# Reshaping a minibinder for lipoate-protein ligase A

The target is the BPL/LPL catalytic domain of lipoate-protein ligase A from Psychrobacter cryohalolentis.

Target sequence: NPDSHTLFLWRNSETVVIGRSQNPWVECKIDKMEADDVFLARRQSGGGAVFHDLGNTNFTFLSPKDDYDQAANFTIIINALKKLGIDADLSGRNDMQVGDKKISGSAFKHTADRSFHHGTLLVNANMQKLGDYLNPHPLKLKAKGIKSVRARVANLVEFNEDINHETLSDAIIEAFREYYRDTD

Starting binder: MYFSDGRSGGDDPPRSRMITVAEFRALRDRIDPELLAFILDQVGDDPDTPMEFVAITFHRDPQ

Modelled complex:
């Protein structure tokens, strides 16, 4: 239905997902992934490599092209986090953060008829494995000797120990309903 | 205006449970085909891979 907005929240077992145009031999430690049975996938959106595990909640907003509102989608997630006692802010075009710590990244795909806005929310992701499988970006390499790069990413459980995929998903669904009820 | 709960899409939608990629692919008649393809591109090729989801759709009335 081209006139509808869909929110799809999901998680899956250990997979490295690269962006549409990325070279996996540059972005990922392929040999280590094979040794650990970590899958490799390529998504249809741009952006960089991410690591999916069951502590990472994926969100996808699918909207009609002519009714797509990226700011609305970020507002829905920020409102959901506030219901869970977490004050998050948009950082740049694609990220959300709590304080100075990144907890979410986004990527986008636009077709003739519809637009996808999707991303990750770090709930209780395995940060060691994330670091084991992904190669540092060149800008990250310049900051690699500075521990602040690692210290700038956090799981939501660090801010509310009771958050999990289900409670986060329920909060986002509630915020989605409230947003569209109020703007209809 | 109305919402539909994508967990089952039916009268009594099931609670989100851990399923396999094979089970998710079998829902092709109940999930928007573009969305299904978009999600399936992000999983590995092992049909037994665990995943879990919930979806909700808002239907805006035509103006």

Every structure here is predicted, and every effect on binding is computed from those models, not measured.

## The binder's second strand and its surroundings

What does Met51Trp, a larger side chain at the start of the binder's second strand, accomplish? The mutant ranks level with the starting design, which remains the parent sequence. Methionine touches target Asn12, and tryptophan also reaches target Phe8 and Trp10. Contacts lost elsewhere, including those of binder Gln42 with target Val17 and Arg43, may offset the gain.

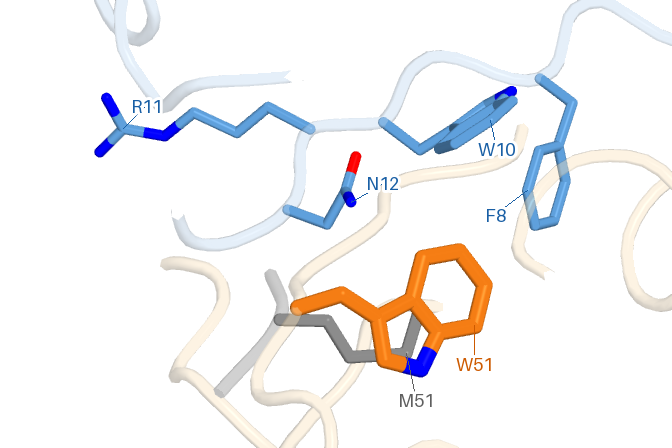
Met51Trp, with the old side chain gray, the new one orange, and target Phe8, Trp10, Arg11 and Asn12 blue. These views use one predicted model apiece and draw its polar contacts as dashes; the text counts only contacts that most of the models share.

Farther along the strand, does the hydroxyl added by Phe58Tyr matter? This mutant ranks slightly higher and becomes the parent sequence. The ring still lies against target Phe176 and Tyr180, and the backbone still pairs with target His5. A new hydrogen bond to target Asp184 may supply the small advantage in this setting.

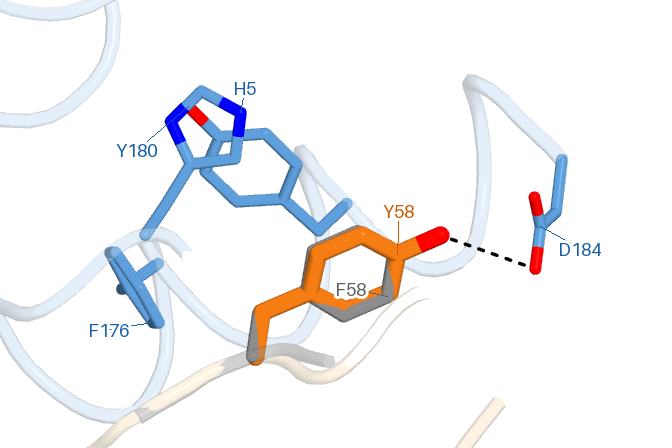
Phe58Tyr among target His5, Phe176, Tyr180 and Asp184.

What if Gln42Leu/His59Leu makes the second helix and second strand more hydrophobic? The ranking hardly moves, and neither substitution is kept. Binder Leu42 stays on target Trp10 but trades Val17 and Arg43 for His118. Binder Leu59 rests against target Asp3 and Ser4, where histidine made only glancing contact.

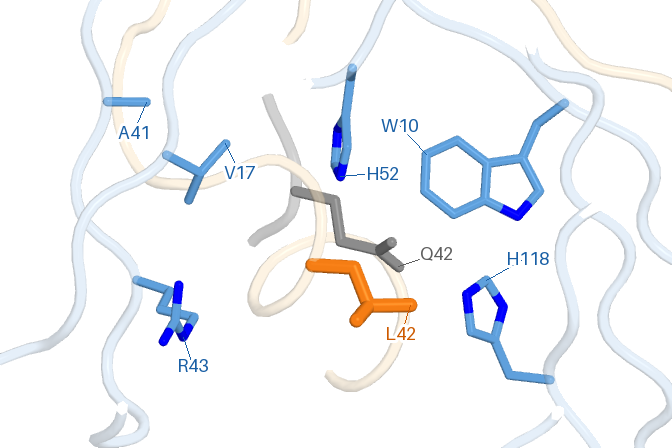
Gln42Leu near target Trp10, Val17, Arg43 and His118.

How does Asp46Asn/Pro50Glu/Met51Ile/His59Asn fare, spanning the strand and the loop before it? It ties with the parent sequence and is set aside. Binder Asn46 and Glu50 keep their respective target partners, Phe39 and Ser13. Ile51 shifts from target Asn12 to Trp10 and Asn59 bonds to target Asn1, but binder Phe3 loses target Phe176 and Arg177.

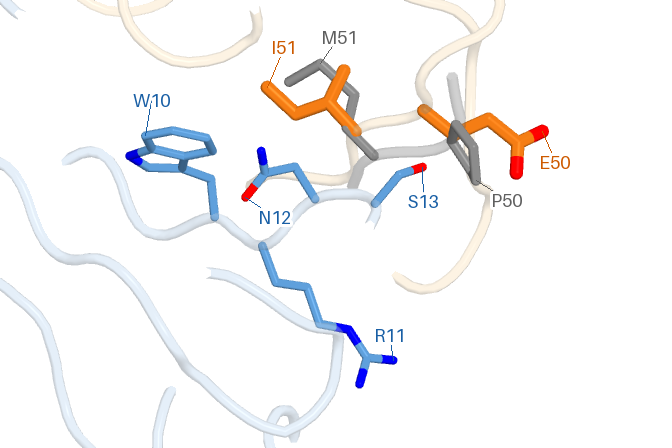
Pro50Glu/Met51Ile beside target Trp10, Arg11, Asn12 and Ser13.

And Met51Ile alone? It scores about the same, so methionine stays. The branched side chain again exchanges target Asn12 for Trp10. Together with the tryptophan mutant, this suggests that the position accepts hydrophobic side chains of quite different shapes.

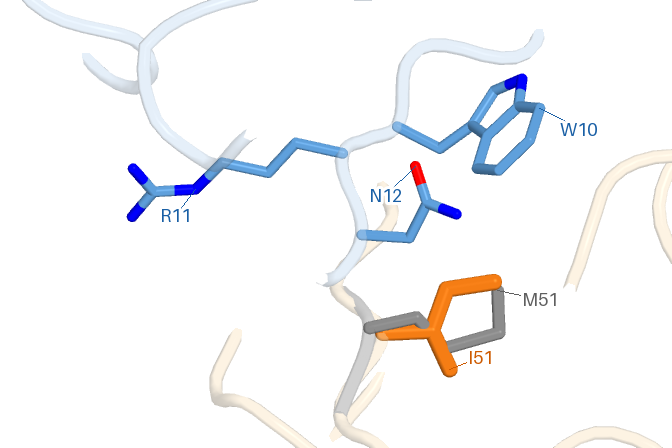
Met51Ile with target Trp10, Arg11 and Asn12.

## The binder's loops and strands

What comes of removing a loop charge with Asp46Asn? The prediction is essentially unchanged, and aspartate is retained. Asparagine leaves target Phe39 for Ala41 and a hydrogen bond to the Leu40 backbone. An amide can donate such a bond, whereas a carboxylate only accepts, but binder Phe3 meanwhile loses contacts, possibly cancelling any benefit.

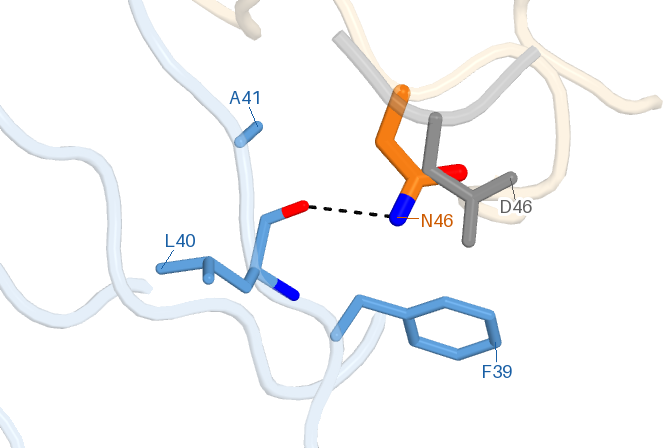
Asp46Asn near target Phe39, Leu40 and Ala41, with the old binder laid onto the new pose.

Where does Asp5Ile/Ile31Leu land, changing the first strand and the loop between the helices? It comes out ahead in the prediction, and both substitutions carry forward. Binder position 5 gives up a salt bridge with target Arg177 for hydrophobic contact with target Ile173, on the same helix face. Neither residue at binder position 31 touches the target consistently. Covering Ile173 is a plausible explanation, but the two effects cannot be separated.

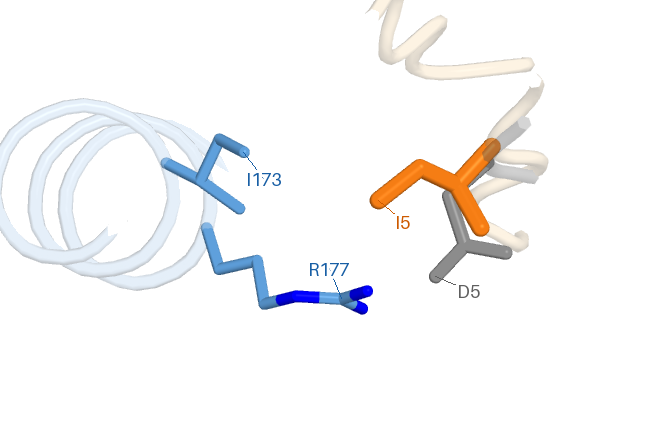
Asp5Ile beside target Ile173 and Arg177.

Does lengthening an acidic loop residue through Asp48Glu make a difference? The mutant ranks alongside the parent sequence and is not adopted. Both side chains merely graze target Phe39, so the extra reach finds no new partner.

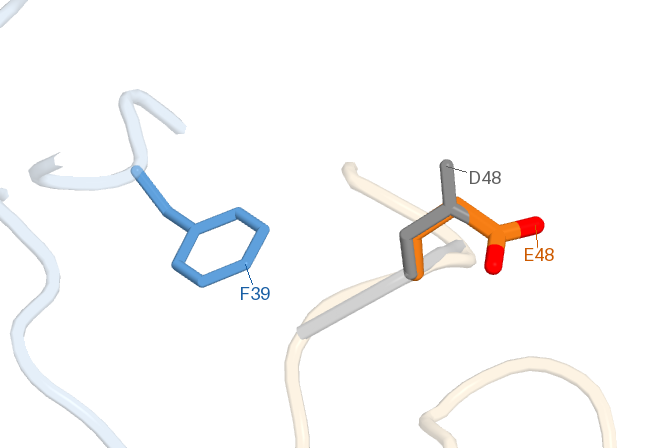
Asp48Glu next to target Phe39.

What happens when Gly6Ile/Arg15Lys/Asp48Glu/Pro50Glu alters the first strand and loops together? It scores slightly above the parent sequence and replaces it. Binder Glu48 now settles against target Phe39. Glu50 gives up proline's packing with target Ser13 and Phe39, keeping the backbone pairing and adding hydrogen bonding to Ser13. Lys15 loses arginine's salt bridge to target Glu166, position 6 still has no lasting contact, and Ile5 leaves target Ile173. These mixed changes do not clearly explain the gain.

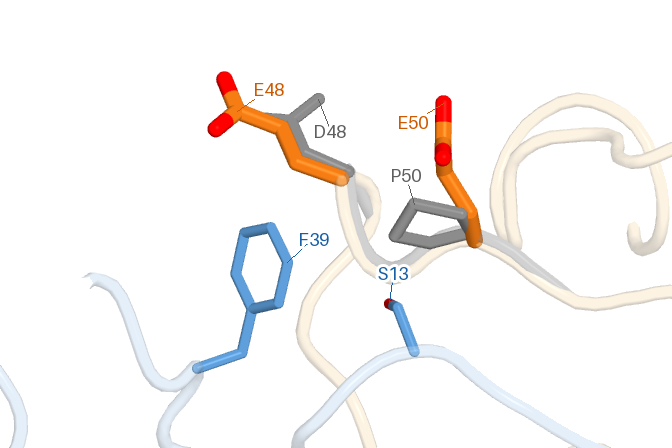
Pro50Glu/Asp48Glu with target Ser13 and Phe39.

Suppose Glu50Pro undoes just one of those substitutions: what then? The result is a draw, and Glu50 remains. Proline recovers its packing with target Ser13 and Phe39. Either residue makes the backbone hydrogen bond to Ser13, which may be why the side chain matters little.

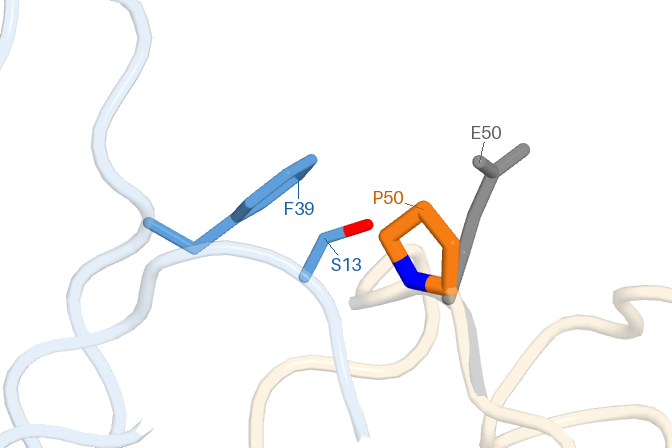
Glu50Pro beside target Ser13 and Phe39.

How about Met18Phe/Glu48Tyr/Thr49His/Phe53Val, which adds rings to the loops and removes one from the second strand? This mutant ranks lower and is dropped. Binder Phe18 gains packing with target Arg11 and Leu54, and His49 bonds to target Asn12, but Tyr48 loses target Phe39. Val53 still meets target Phe8 and Trp10, although valine probably covers those rings less well than phenylalanine. No single substitution can be assigned the blame.

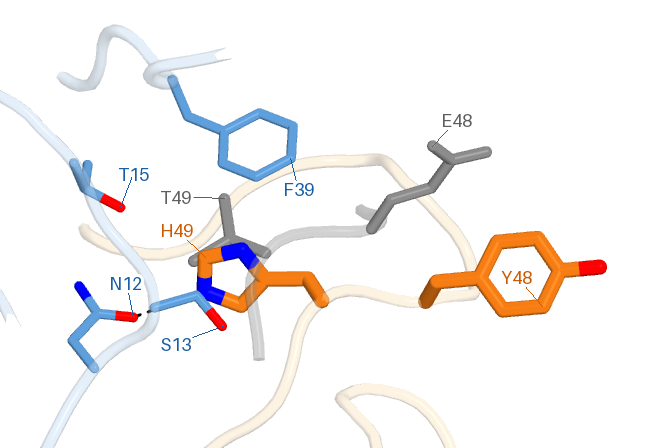
Thr49His/Glu48Tyr among target Asn12, Ser13, Thr15 and Phe39.

Does Asp46Asn behave differently now that its loop carries Glu48 and Glu50? It again finishes about even and is not kept. Asparagine preserves the contacts with target Phe39 and Ala41 and adds the bond to the Leu40 backbone. An extra hydrogen bond may be worth little when it replaces one to water.

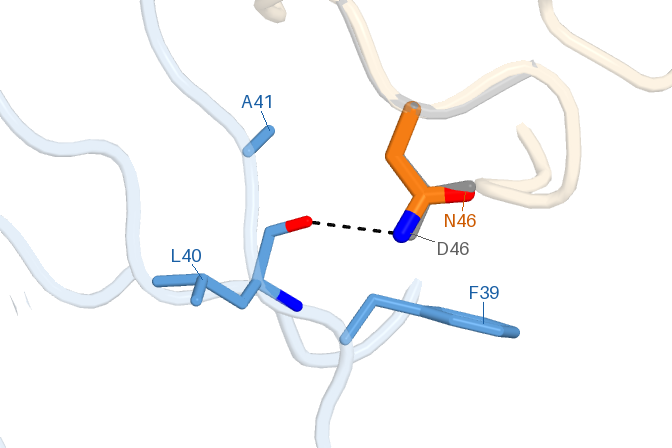
Asp46Asn against target Phe39, Leu40 and Ala41.

What follows from Glu52Tyr, an aromatic ring in place of an acid on the second strand? It comes out behind in the prediction, so glutamate stays. Tyrosine keeps the backbone pairing with target Arg11 and reaches target Leu54, but cannot form the salt bridge to Arg11. That lost charge pair is a likely cause, though binder Asp41 also loses its hydrogen bonds to target Gln44 and Ser45.

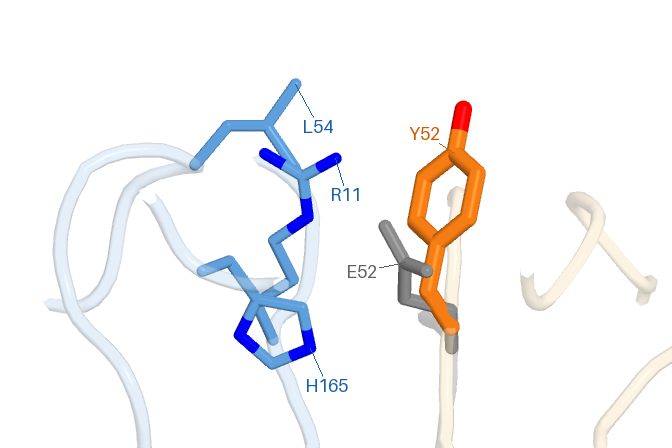
Glu52Tyr with target Arg11, Leu54 and His165.

## From the binder's second helix to its second strand

What is the effect of Asp46Asn/Thr49Pro, which puts a rigid residue in the connecting loop? The ranking is much the same, and the parent sequence stands. Binder Asn46 keeps target Phe39 but loses Ala41, while Pro49 only brushes target Ser13. Threonine was also loosely engaged, so there was probably little to disrupt.

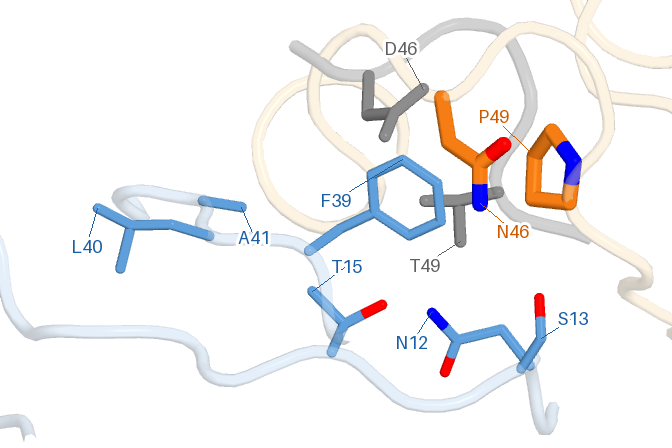
Asp46Asn/Thr49Pro near target Asn12, Ser13, Phe39 and Ala41.

Does Ala26Lys/Val43Leu/Asp46Asn/Glu50Pro, spread over both helices and the loop, shift the balance? It scores on a par with the parent sequence, and nothing carries forward. Binder position 26 has no stable target partner before or after, and Leu43 meets target Trp10 and Asn12 as valine does. Asn46 trades target Phe39 for the Leu40 backbone, while Pro50 picks up Phe39.

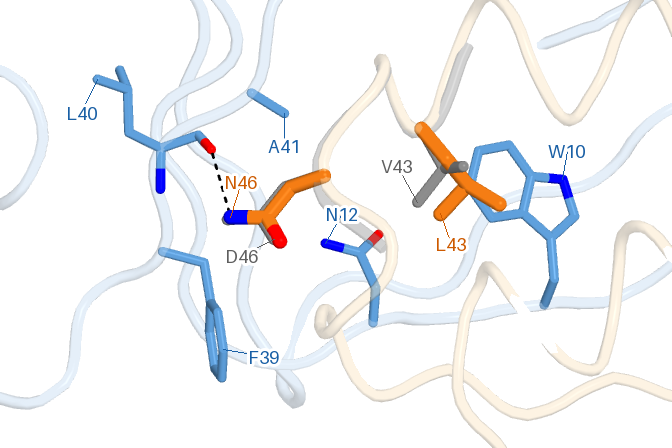
Val43Leu/Asp46Asn among target Trp10, Asn12, Phe39, Leu40 and Ala41.

What if that helix substitution accompanies a charge reversal, in Val43Leu/Glu48Lys? The mutant comes out neither ahead nor behind and is left aside. Binder Leu43 keeps valine's partners, and Lys48 stays on target Phe39 while forming a salt bridge with target Asp37. Binder Asp41 loses its bonds to target Gln44 and Ser45, perhaps balancing the new pair.

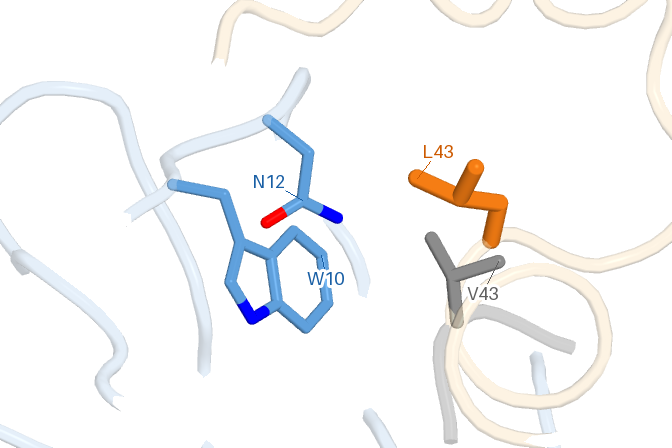
Val43Leu beside target Trp10 and Asn12.

How does the design respond when Glu50Pro/Tyr58Phe restores two starting residues? It ranks about equally, so Glu50 and Tyr58 stay. Binder Pro50 again lies against target Ser13 and Phe39. Phe58 keeps target Phe176 and Tyr180 but cannot hydrogen-bond to Asp184, which instead forms a salt bridge with binder Arg60. The hydroxyl's earlier advantage therefore seems small and dependent on context.

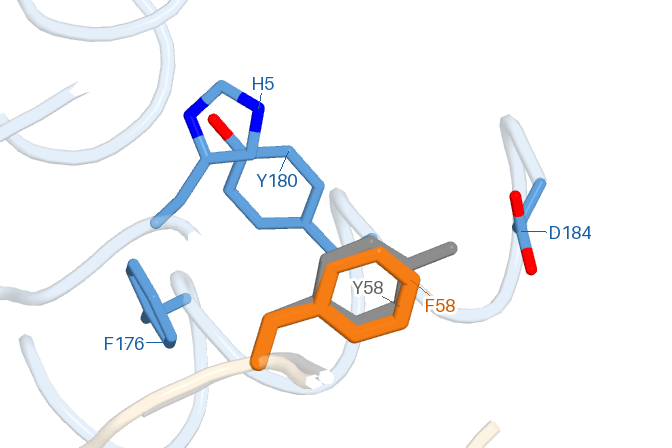
Tyr58Phe among target His5, Phe176, Tyr180 and Asp184.

## The interface as a whole

The best design carries Asp5Ile/Gly6Ile/Arg15Lys/Ile31Leu/Asp48Glu/Pro50Glu/Phe58Tyr. It ranks far higher than the start, and its interface is predicted with confidence.

Final binder: MYFSIIRSGGDDPPKSRMITVAEFRALRDRLDPELLAFILDQVGDDPETEMEFVAITYHRDPQ

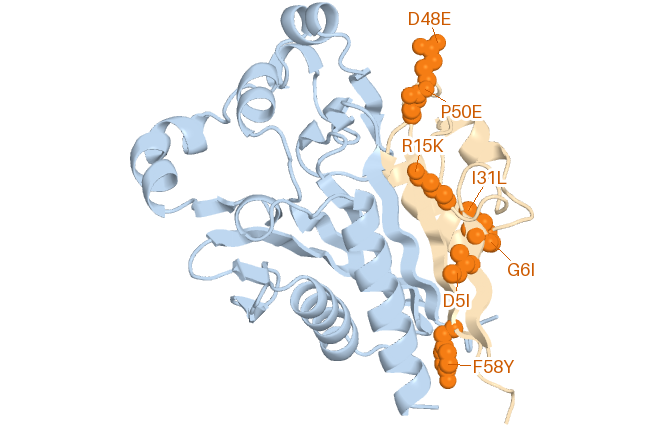
The final complex, with the target pale blue, the binder pale orange and side chains that differ from the start as orange spheres.

So what does this target want? The predictions favor a binder whose backbone at positions 50, 52, 54, 56 and 58 pairs with target Ser13, Arg11, Leu9, Leu7 and His5, respectively. Along that stretch, they favor an acid at 52 facing target Arg11, and accept either phenylalanine or tyrosine at 58 against target Phe176 and Tyr180. Hydrophobic binder residues Phe3, Val54 and Ile56 cover the same target helix, though they were never varied.

Target Phe8 and Trp10 form another nonpolar patch, covered in the model by binder Phe24, Leu35, Ile39, Val43 and Phe53, while binder Phe38 meets target Phe116 and His118. Binder acids line the polar surroundings: Asp32 and Glu34 pair with target Arg114, and Asp41 bonds to target Gln44 and Ser45.

The predictions also favor Ile5 and Leu31 as a pair, the clearest gain seen. Binder positions 43, 46, 50 and 51 tolerate the alternatives tried, with no evident reward for extra contacts. What the predictions advise against is trading the Glu52 charge for a tyrosine ring, or shrinking Phe53 while loading the loops with aromatic side chains.